Designing a minibinder against an Anaerococcus DUF4304 domain-containing protein

The target is a DUF4304 domain-containing protein from Anaerococcus.

Target sequence: MKTKEFIKRVEELGFKVNKGITRICIVSEGLTVATISTERVHYINCFCFVDIEWENQDKLFNLIVEYAKTPIEDREEEKKYYLKHRWIKNSINGKGYLNCFIHDDIMRLSSTLQDKSAKTQFTRKEIEEIKKKFDTDLKDFELVEVENENKHTSCI

Starting binder: SNKYIDEMRKILKETDFNEENRKALERLIKTLEEKEKKMSKKEFEELAKRAAKFMKKFQKALKELNS

A model of the two together, with the target as the first chain:
Amino acid sequence: MKTKEFIKRVEELGFKVNKGITRICIVSEGLTVATISTERVHYINCFCFVDIEWENQDKLFNLIVEYAKTPIEDREEEKKYYLKHRWIKNSINGKGYLNCFIHDDIMRLSSTLQDKSAKTQFTRKEIEEIKKKFDTDLKDFELVEVENENKHTSCI
Amino acid sequence: SNKYIDEMRKILKETDFNEENRKALERLIKTLEEKEKKMSKKEFEELAKRAAKFMKKFQKALKELNS
């Protein structure tokens, strides 16, 4: 289970989640009721669970265990990148982002728009697959991180 | 002594809880012993039963995680 999905499901049960560097704290009515280590699998602490409504307590505990079983490396969302060509651009739209057509093994430079037939966002693993498949180091491309940050606290 | 509190103390003794969990569960048991004196027997039995059920589930989860 990914960290974002875990937090979402815990919040849906009516708990608050404080993500720290070394632990995730689950809070009910201003009290920390559980923590999960961000650094060690299977490391959980449970506090004051009797004060939680029984239905939500059971559901919360099941989520905590499922998340704690998840290897640390599998908890983080995989970062995705656009591949921007440094100096070659599409003559029609002026964009130089790699588009991989899923059905035809065709590569084209165009915009970042991803649709049903054209993939523009790649994980590190997918980039290494492209390098291997086409016998290229992709030196002429810039990795541009796909924005997945939540900037709610910086909203004006 | 209450049978659910006795079960909880047995689980606490038999299970290799980490120090933070052990202290929290010891506090839980002591809180229940104090509440036993101030609650109706019926209300206390329901609370103690739920606490014991939680501790048994916790023990089972740790056993599965460590296997």

All structures and binding effects here are computed, not measured.

Step 1. Problem: The starting binder is the first template, the design each step tries to beat. Its Glu19 and Met55 make no steady target contact. With replacements E19D and M55Y, is binding increased, decreased or unchanged? Solution: Increased, by prediction, and both carry forward. Asp19 stays unengaged, while Tyr55 in helix 3 rests against target Cys48. The added aromatic contact is a plausible cause, though neither replacement is tested alone.

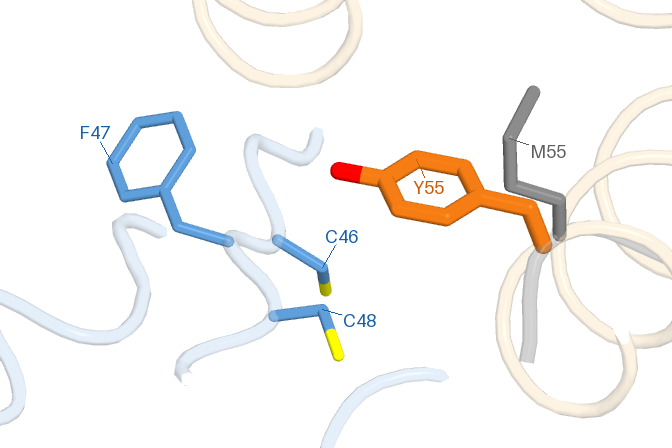
M55Y beside target Cys46, Phe47 and Cys48, with the old side chain gray, the new one orange and target residues blue. Each close-up shows one of several predicted models, with close polar atoms joined by dashes; the description keeps to bonds found in a majority of the models.

Step 2. Problem: Binder Leu32 grazes target Val50, and binder Phe54 lies against target Cys46, Cys48 and Phe61. What is the net effect of L32N and F54P? Solution: A large predicted loss, so the template stays. The binder can no longer be placed reliably. Proline probably disrupts helix 3 as well as removing a large hydrophobic side chain, and polar Asn32 may add to the damage.

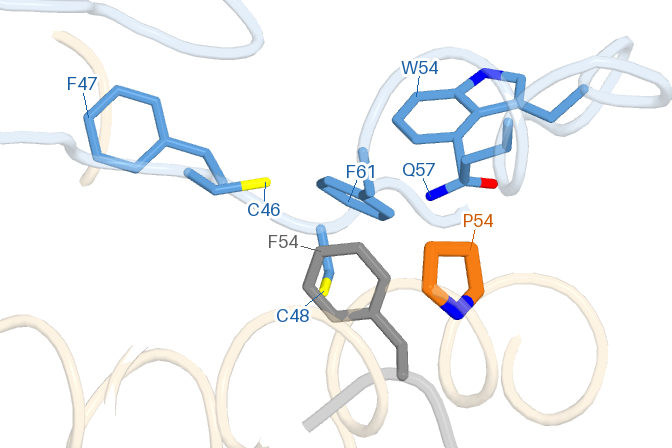
F54P near target Cys46, Phe47, Cys48, Trp54 and Phe61.

Step 3. Problem: Binder Gln59 has no steady partner, and Ala61 touches target Phe61. Would dropping the Q59K and A61V variant mean missing a better binder? Solution: Yes, it is predicted to bind better and becomes the template. Lys59 makes no lasting contact, but Val61 reaches target Val65 as well as Phe61, and binder Phe54 picks up target Val50. Valine may fill this hydrophobic patch more fully than alanine.

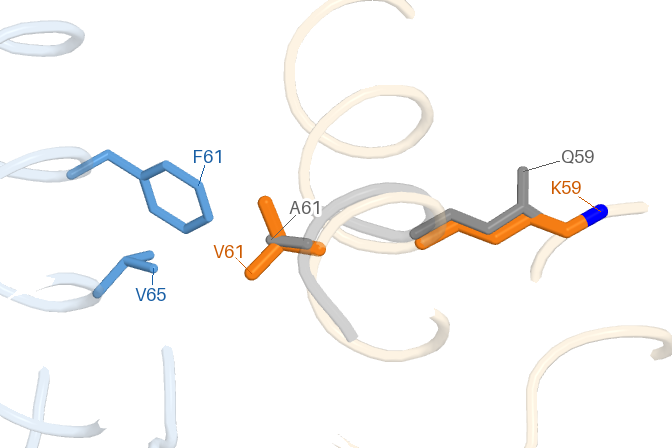
A61V and Q59K, with target Phe61 and Val65.

Step 4. Problem: In binder helix 2, Ala24 rests on target Phe47, while Thr31 has no steady target contact. Do A24G and T31V make a weaker binder? Solution: No, a stronger one in the prediction, and both are kept. Gly24 only brushes Phe47, and Val31 remains unengaged. Nearby, binder Leu28 trades target Val50 for Cys48, and binder Lys35 and Leu47 meet Val50, though some other contacts fade. Losing a methyl group may let the helix settle differently.

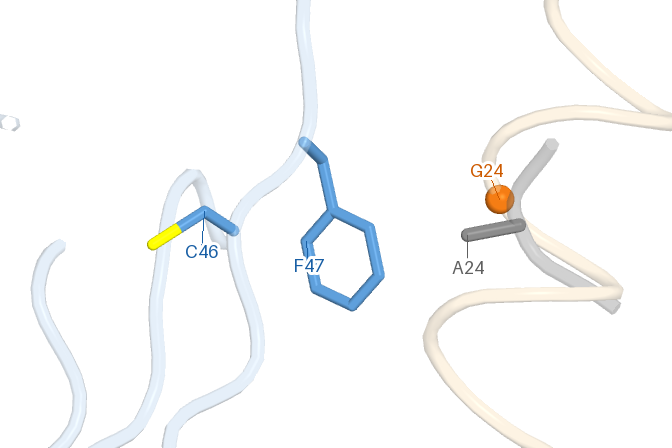
A24G beside target Cys46 and Phe47.

Step 5. Problem: The binder's loop residue Asn18 hydrogen-bonds to target Tyr43 and Asn45. Its neighbor Glu20 bonds to Asn45 and forms a salt bridge with target Arg23. Is the N18A and E20A variant stronger or weaker than the template? Solution: Much weaker, as modelled. Both alanines merely skim the target. Methyl groups cannot hydrogen-bond, so the likely cost is the lost polar network along these strands.

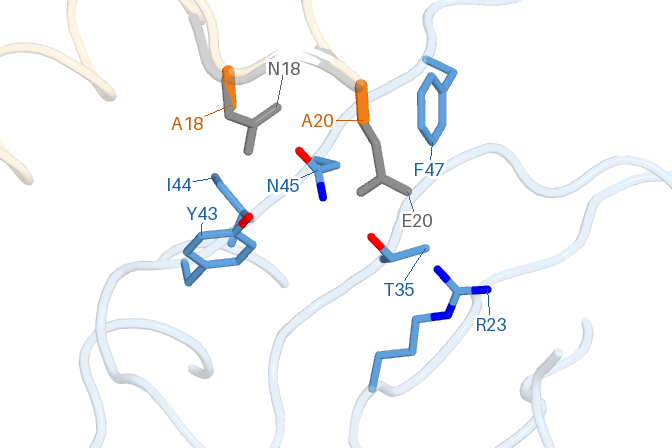
N18A and E20A near target Arg23, Tyr43, Asn45 and Phe47.

Step 6. Problem: Binder Leu28 touches target Cys48, and Phe58 sits against target Ile44, Cys46 and Phe61. How would you classify binding after L28I and F58W? Solution: Sharply decreased, by prediction. Both new residues keep the old partners, so their contacts do not explain it. Binder Phe54 does lose target Phe47 and Trp54, hinting that the bulkier ring or the altered branching disturbs the fit.

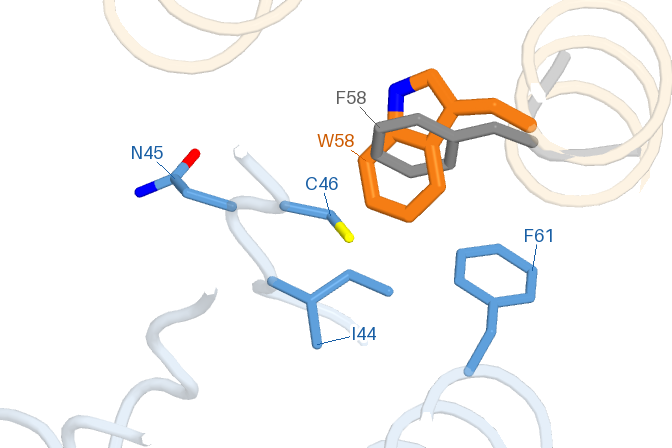
F58W among target Ile44, Asn45, Cys46 and Phe61.

Step 7. Problem: Binder Phe54 now contacts target Cys46, Phe47, Cys48, Trp54 and Phe61. Binder Lys57 pairs with target Asp58, bonds to Asn62 and leans on Phe61. What do F54N and K57E do overall? Solution: They bring a large computed loss, with no trustworthy binding arrangement. Asparagine likely suits the hydrophobic patch poorly, and glutamate would face a like charge at Asp58.

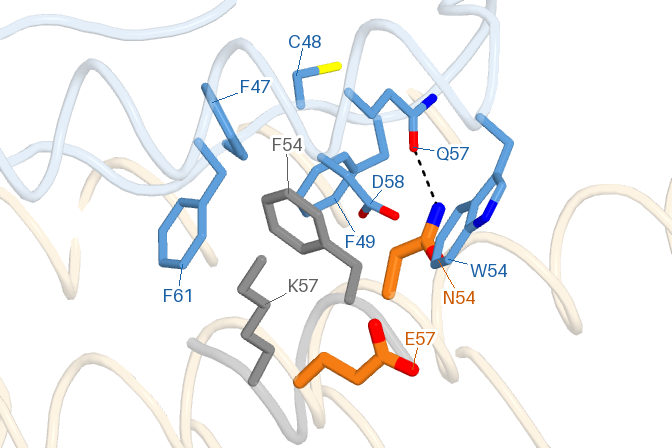
F54N and K57E near target Phe47, Trp54, Asp58 and Phe61.

Step 8. Problem: N18E replaces the binder's link to target Tyr43 and Asn45, and F58M its ring against Ile44, Cys46 and Phe61. Would skipping this variant forfeit a better binder? Solution: No, predicted binding falls steeply. Glu18 keeps the bond to Tyr43 but not Asn45, and Met58 misses Ile44. Either loss could loosen the hold on this stretch of the target.

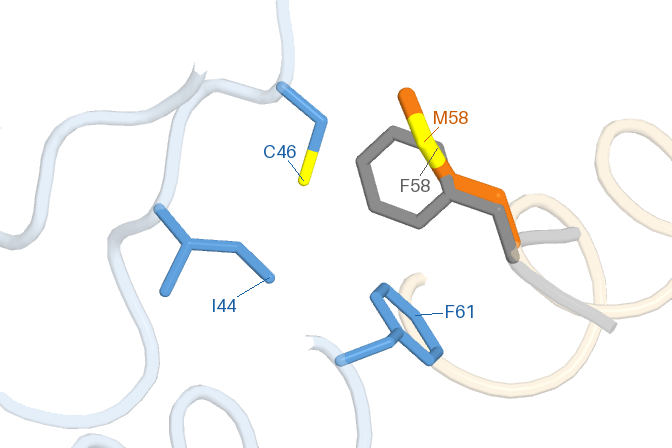
F58M with target Ile44, Cys46 and Phe61.

Step 9. Problem: Arg50 and Lys53 in binder helix 3 both lie against target Trp54. Might R50K and K53E weaken binding? Solution: No, the prediction is about equivalent, and the template stays. Lys50 still touches Trp54, while Glu53 lets go. The contact from position 53 appears dispensable.

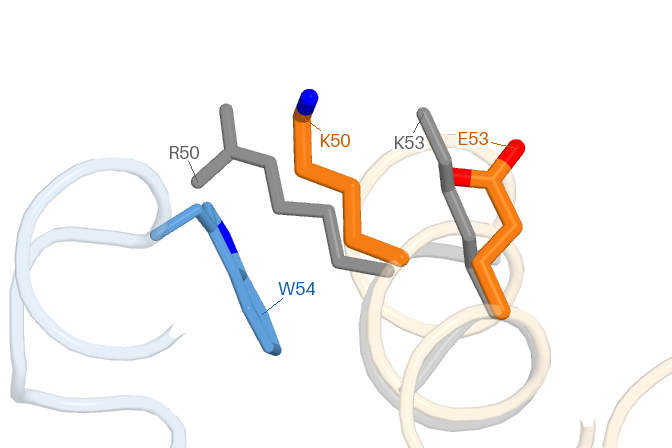
R50K and K53E beside target Trp54.

Step 10. Problem: Binder Phe54 and Phe58 together cover the hydrophobic patch around target Cys46 and Phe61. Is the F54L and F58H variant stronger or weaker? Solution: Far weaker, by prediction. The binder shifts, leaving Leu54 by target Trp54 and Asp58, and His58 by Phe49 and Phe61. Binder Asn21 loses its bonds to target Ile44 and Asn45. Smaller or more polar side chains apparently fail to hold the original position.

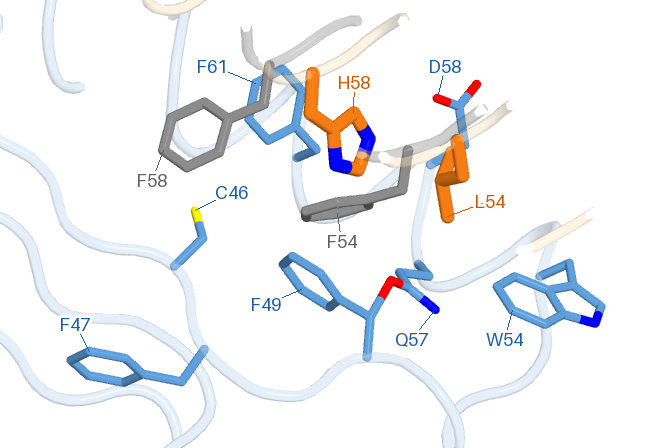
F54L and F58H near target Cys46, Phe49, Trp54, Asp58 and Phe61.

Step 11. Problem: Binder Asn21 hydrogen-bonds to target Asn45 and the backbone of Ile44 and Cys46, while Lys35 touches target Val50. Do N21T and K35I increase binding, decrease it or leave it unchanged? Solution: Predicted binding is greatly decreased, and the binder's placement becomes uncertain. An asparagine amide can donate and accept backbone hydrogen bonds at once, a geometry the shorter threonine probably cannot match. Ile35 may also contribute.

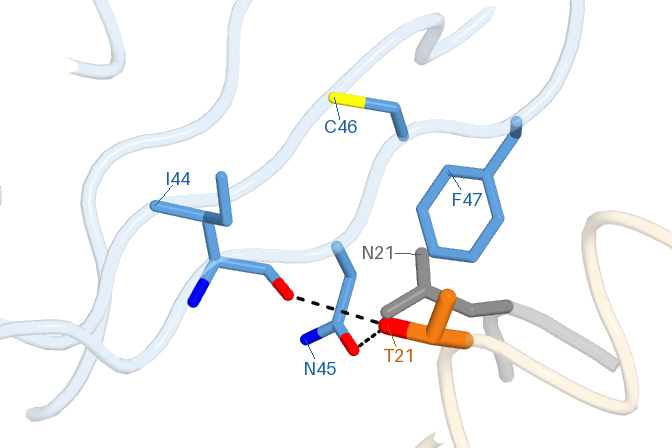
N21T beside target Ile44, Asn45, Cys46 and Phe47.

Step 12. Problem: Binder Val61 touches target Phe61 and Val65. Binder Leu65 contacts target His42 and Lys69, with a backbone hydrogen bond to His42. What is the net effect of V61R and L65T? Solution: A heavy loss in modelled binding. Arg61 keeps valine's partners and even bonds to target Asn62, while Thr65 retains only a touch on His42. A long, charged side chain on this hydrophobic patch may cost more than its new bond returns.

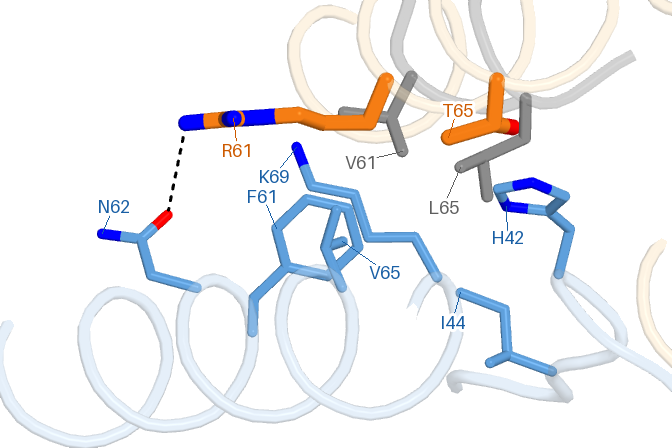
V61R and L65T near target His42, Phe61, Asn62, Val65 and Lys69.

Step 13. Problem: Binder Glu20 engages target Arg23 and Asn45, and Arg50 touches target Trp54. Would discarding E20R and R50A mean overlooking an improvement? Solution: No, predicted binding is about the same, so the template stands. Arg20 lies against target Asn45 and Phe47, close to the like charge of Arg23, and Ala50 still touches Trp54. The salt bridge seems optional, which points toward Asn18, or lost bulk at position 20, as the trouble in step 5.

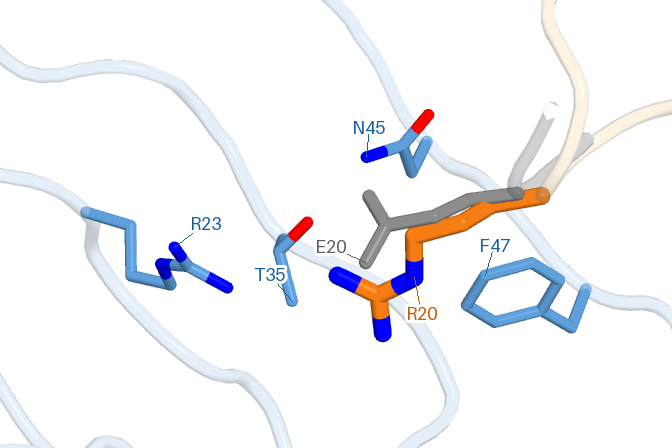
E20R near target Arg23, Thr35, Asn45 and Phe47.

Step 14. Problem: F54L and F58M replace the binder's rings on target Cys46 and Phe61 with other hydrophobic side chains. Does that weaken binding? Solution: Yes, greatly, in the prediction. The binder moves, with Leu54 meeting target Phe49 and Phe61, and Met58 missing Ile44. Binder Asn18 and Asn21 both lose their bonds to target Asn45. Shape seems to matter here as well as hydrophobicity.

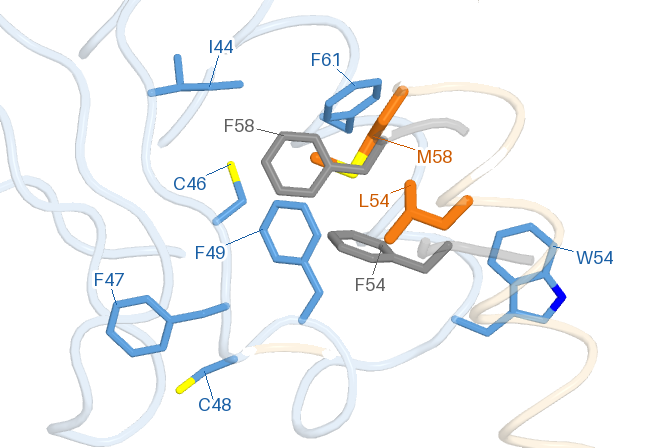
F54L and F58M near target Ile44, Cys46, Phe49 and Phe61.

Step 15. Problem: Binder Leu32 lightly touches target Val50, and Phe58 spans target Ile44, Cys46 and Phe61. Is the L32A and F58I variant stronger or weaker? Solution: It is expected to be much weaker. The binder shifts, Ala32 loses touch with the target, and Ile58 holds only Phe61. Branched isoleucine probably lacks the reach of the flat ring.

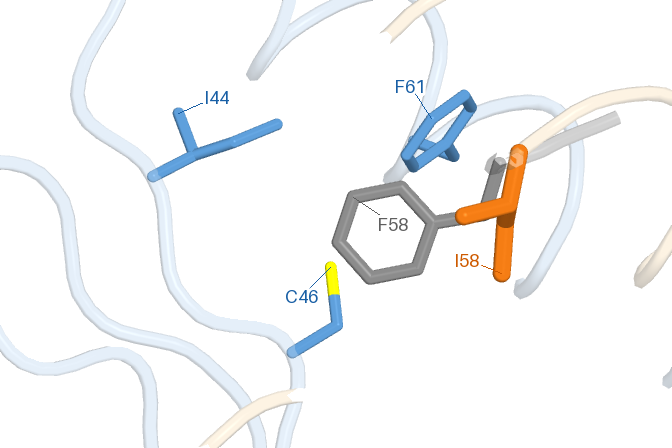
F58I with target Ile44, Cys46 and Phe61.

Step 16. Problem: Binder Arg50 rests on target Trp54, and Leu65 engages target His42 and Lys69. How would you classify binding with R50W and L65Q? Solution: Essentially unchanged, by prediction, and neither is kept. Trp50 adds target Cys48 and Gln57, while Gln65 still touches His42 but loses the hydrogen bond and Lys69. Gains and losses may cancel, or both positions may simply be tolerant.

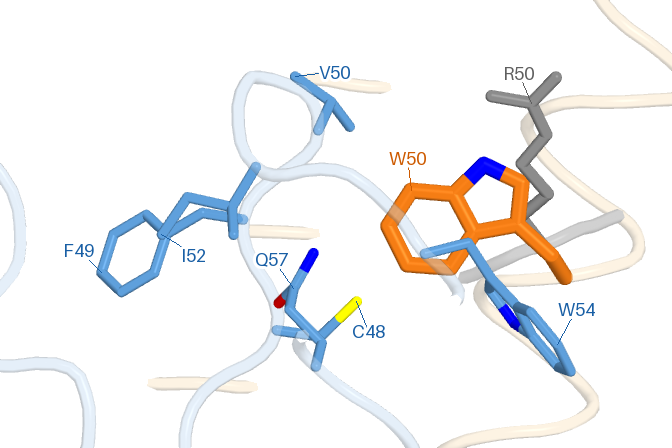
R50W near target Cys48, Trp54 and Gln57.

Step 17. Problem: Binder Asn21 bonds to the target backbone at Ile44 and Cys46, and Phe54 sits amid the hydrophobic patch. What is the net result of N21D and F54M? Solution: A large predicted loss. The binder is displaced, Asp21 only grazes target Asn45, and Met54 moves to target Phe49 and Gln57. Charged aspartate cannot donate hydrogen bonds as asparagine does, and methionine lacks the ring, so both are plausible causes.

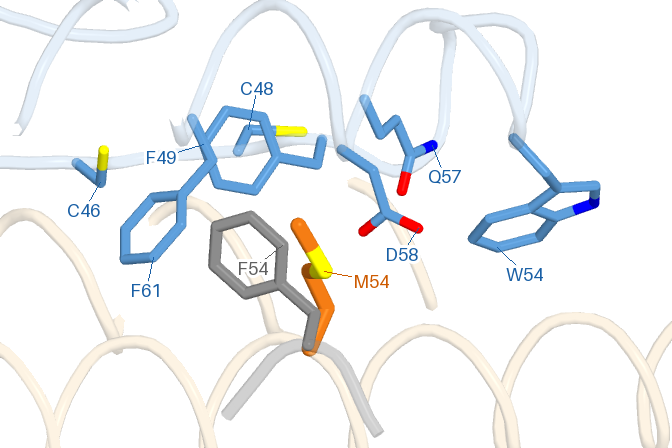
F54M near target Cys46, Phe49, Trp54, Gln57 and Phe61.

Step 18. Problem: L32M changes a faint binder contact with target Val50, and F58M the ring on target Ile44, Cys46 and Phe61. Would leaving this variant out lose a better binder? Solution: No, computed binding declines sharply. Met32 grazes Val50 just as leucine does, while Met58 again misses Ile44. That casts suspicion on position 58, although Leu32 could also support the binder's own fold.

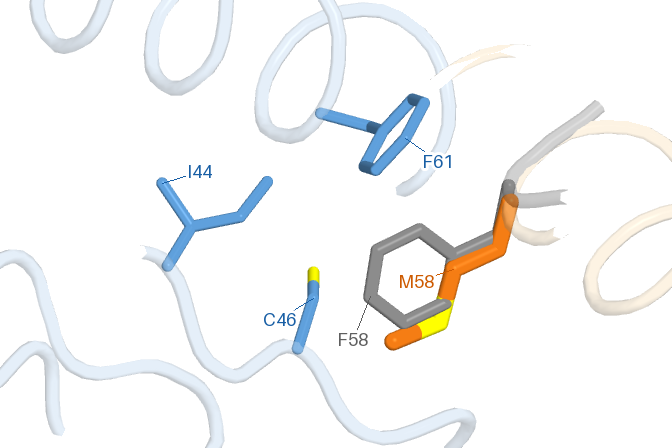
F58M beside target Ile44, Cys46 and Phe61.

Step 19. Problem: Binder Lys57 engages target Asp58, Phe61 and Asn62, next to Phe58 on the hydrophobic patch. Do K57R and F58H make a weaker binder? Solution: Yes, a far weaker one by prediction, with no dependable placement on the target. Arginine preserves the charge, so the more polar histidine is the likelier cause, though the two are not separated.

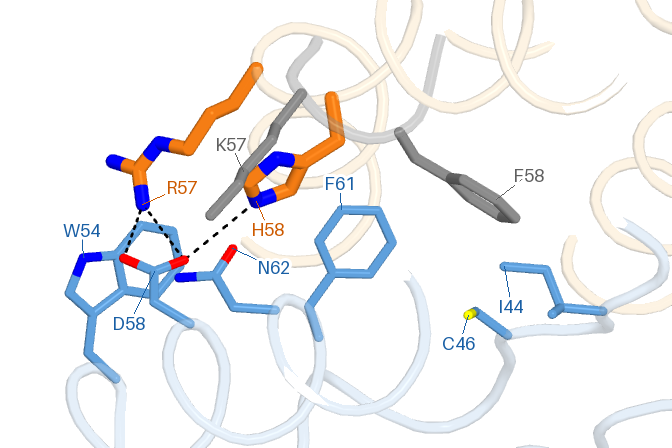
K57R and F58H near target Ile44, Cys46, Asp58, Phe61 and Asn62.

The best design is the template from step 4, carrying E19D, A24G, T31V, M55Y, Q59K and A61V. It is predicted to bind far better than the start, with a confidently modelled interface.

Final binder: SNKYIDEMRKILKETDFNDENRKGLERLIKVLEEKEKKMSKKEFEELAKRAAKFYKKFKKVLKELNS

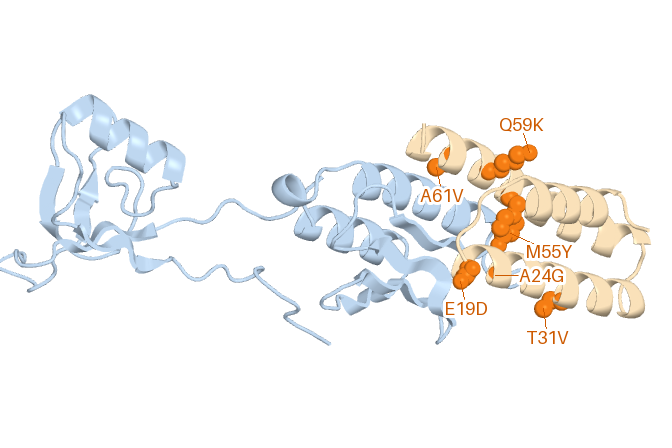
The final complex, with the target pale blue, the binder pale orange and side chains that differ from the start as orange spheres.

What does this target want? Replacements come in pairs, so individual roles are inferred, but the predictions favor phenylalanine at binder positions 54 and 58, covering the hydrophobic surface around target Ile44, Cys46 and Phe61. They favor asparagine at 18 and 21 to hydrogen-bond along target Tyr43 to Cys46, and lysine at 57 facing target Asp58. Around this core, the improved designs use tyrosine at 55 against target Cys48, a compact valine at 61 against target Phe61 and Val65, and glycine at 24 beside target Phe47.

Binder positions 20, 50 and 53, and perhaps 65, look more forgiving. The predictions argue against replacing either central phenylalanine, even with another hydrophobic or aromatic residue, against giving up the asparagine amides, and more tentatively against a negative charge at 57 or a long, charged side chain at 61.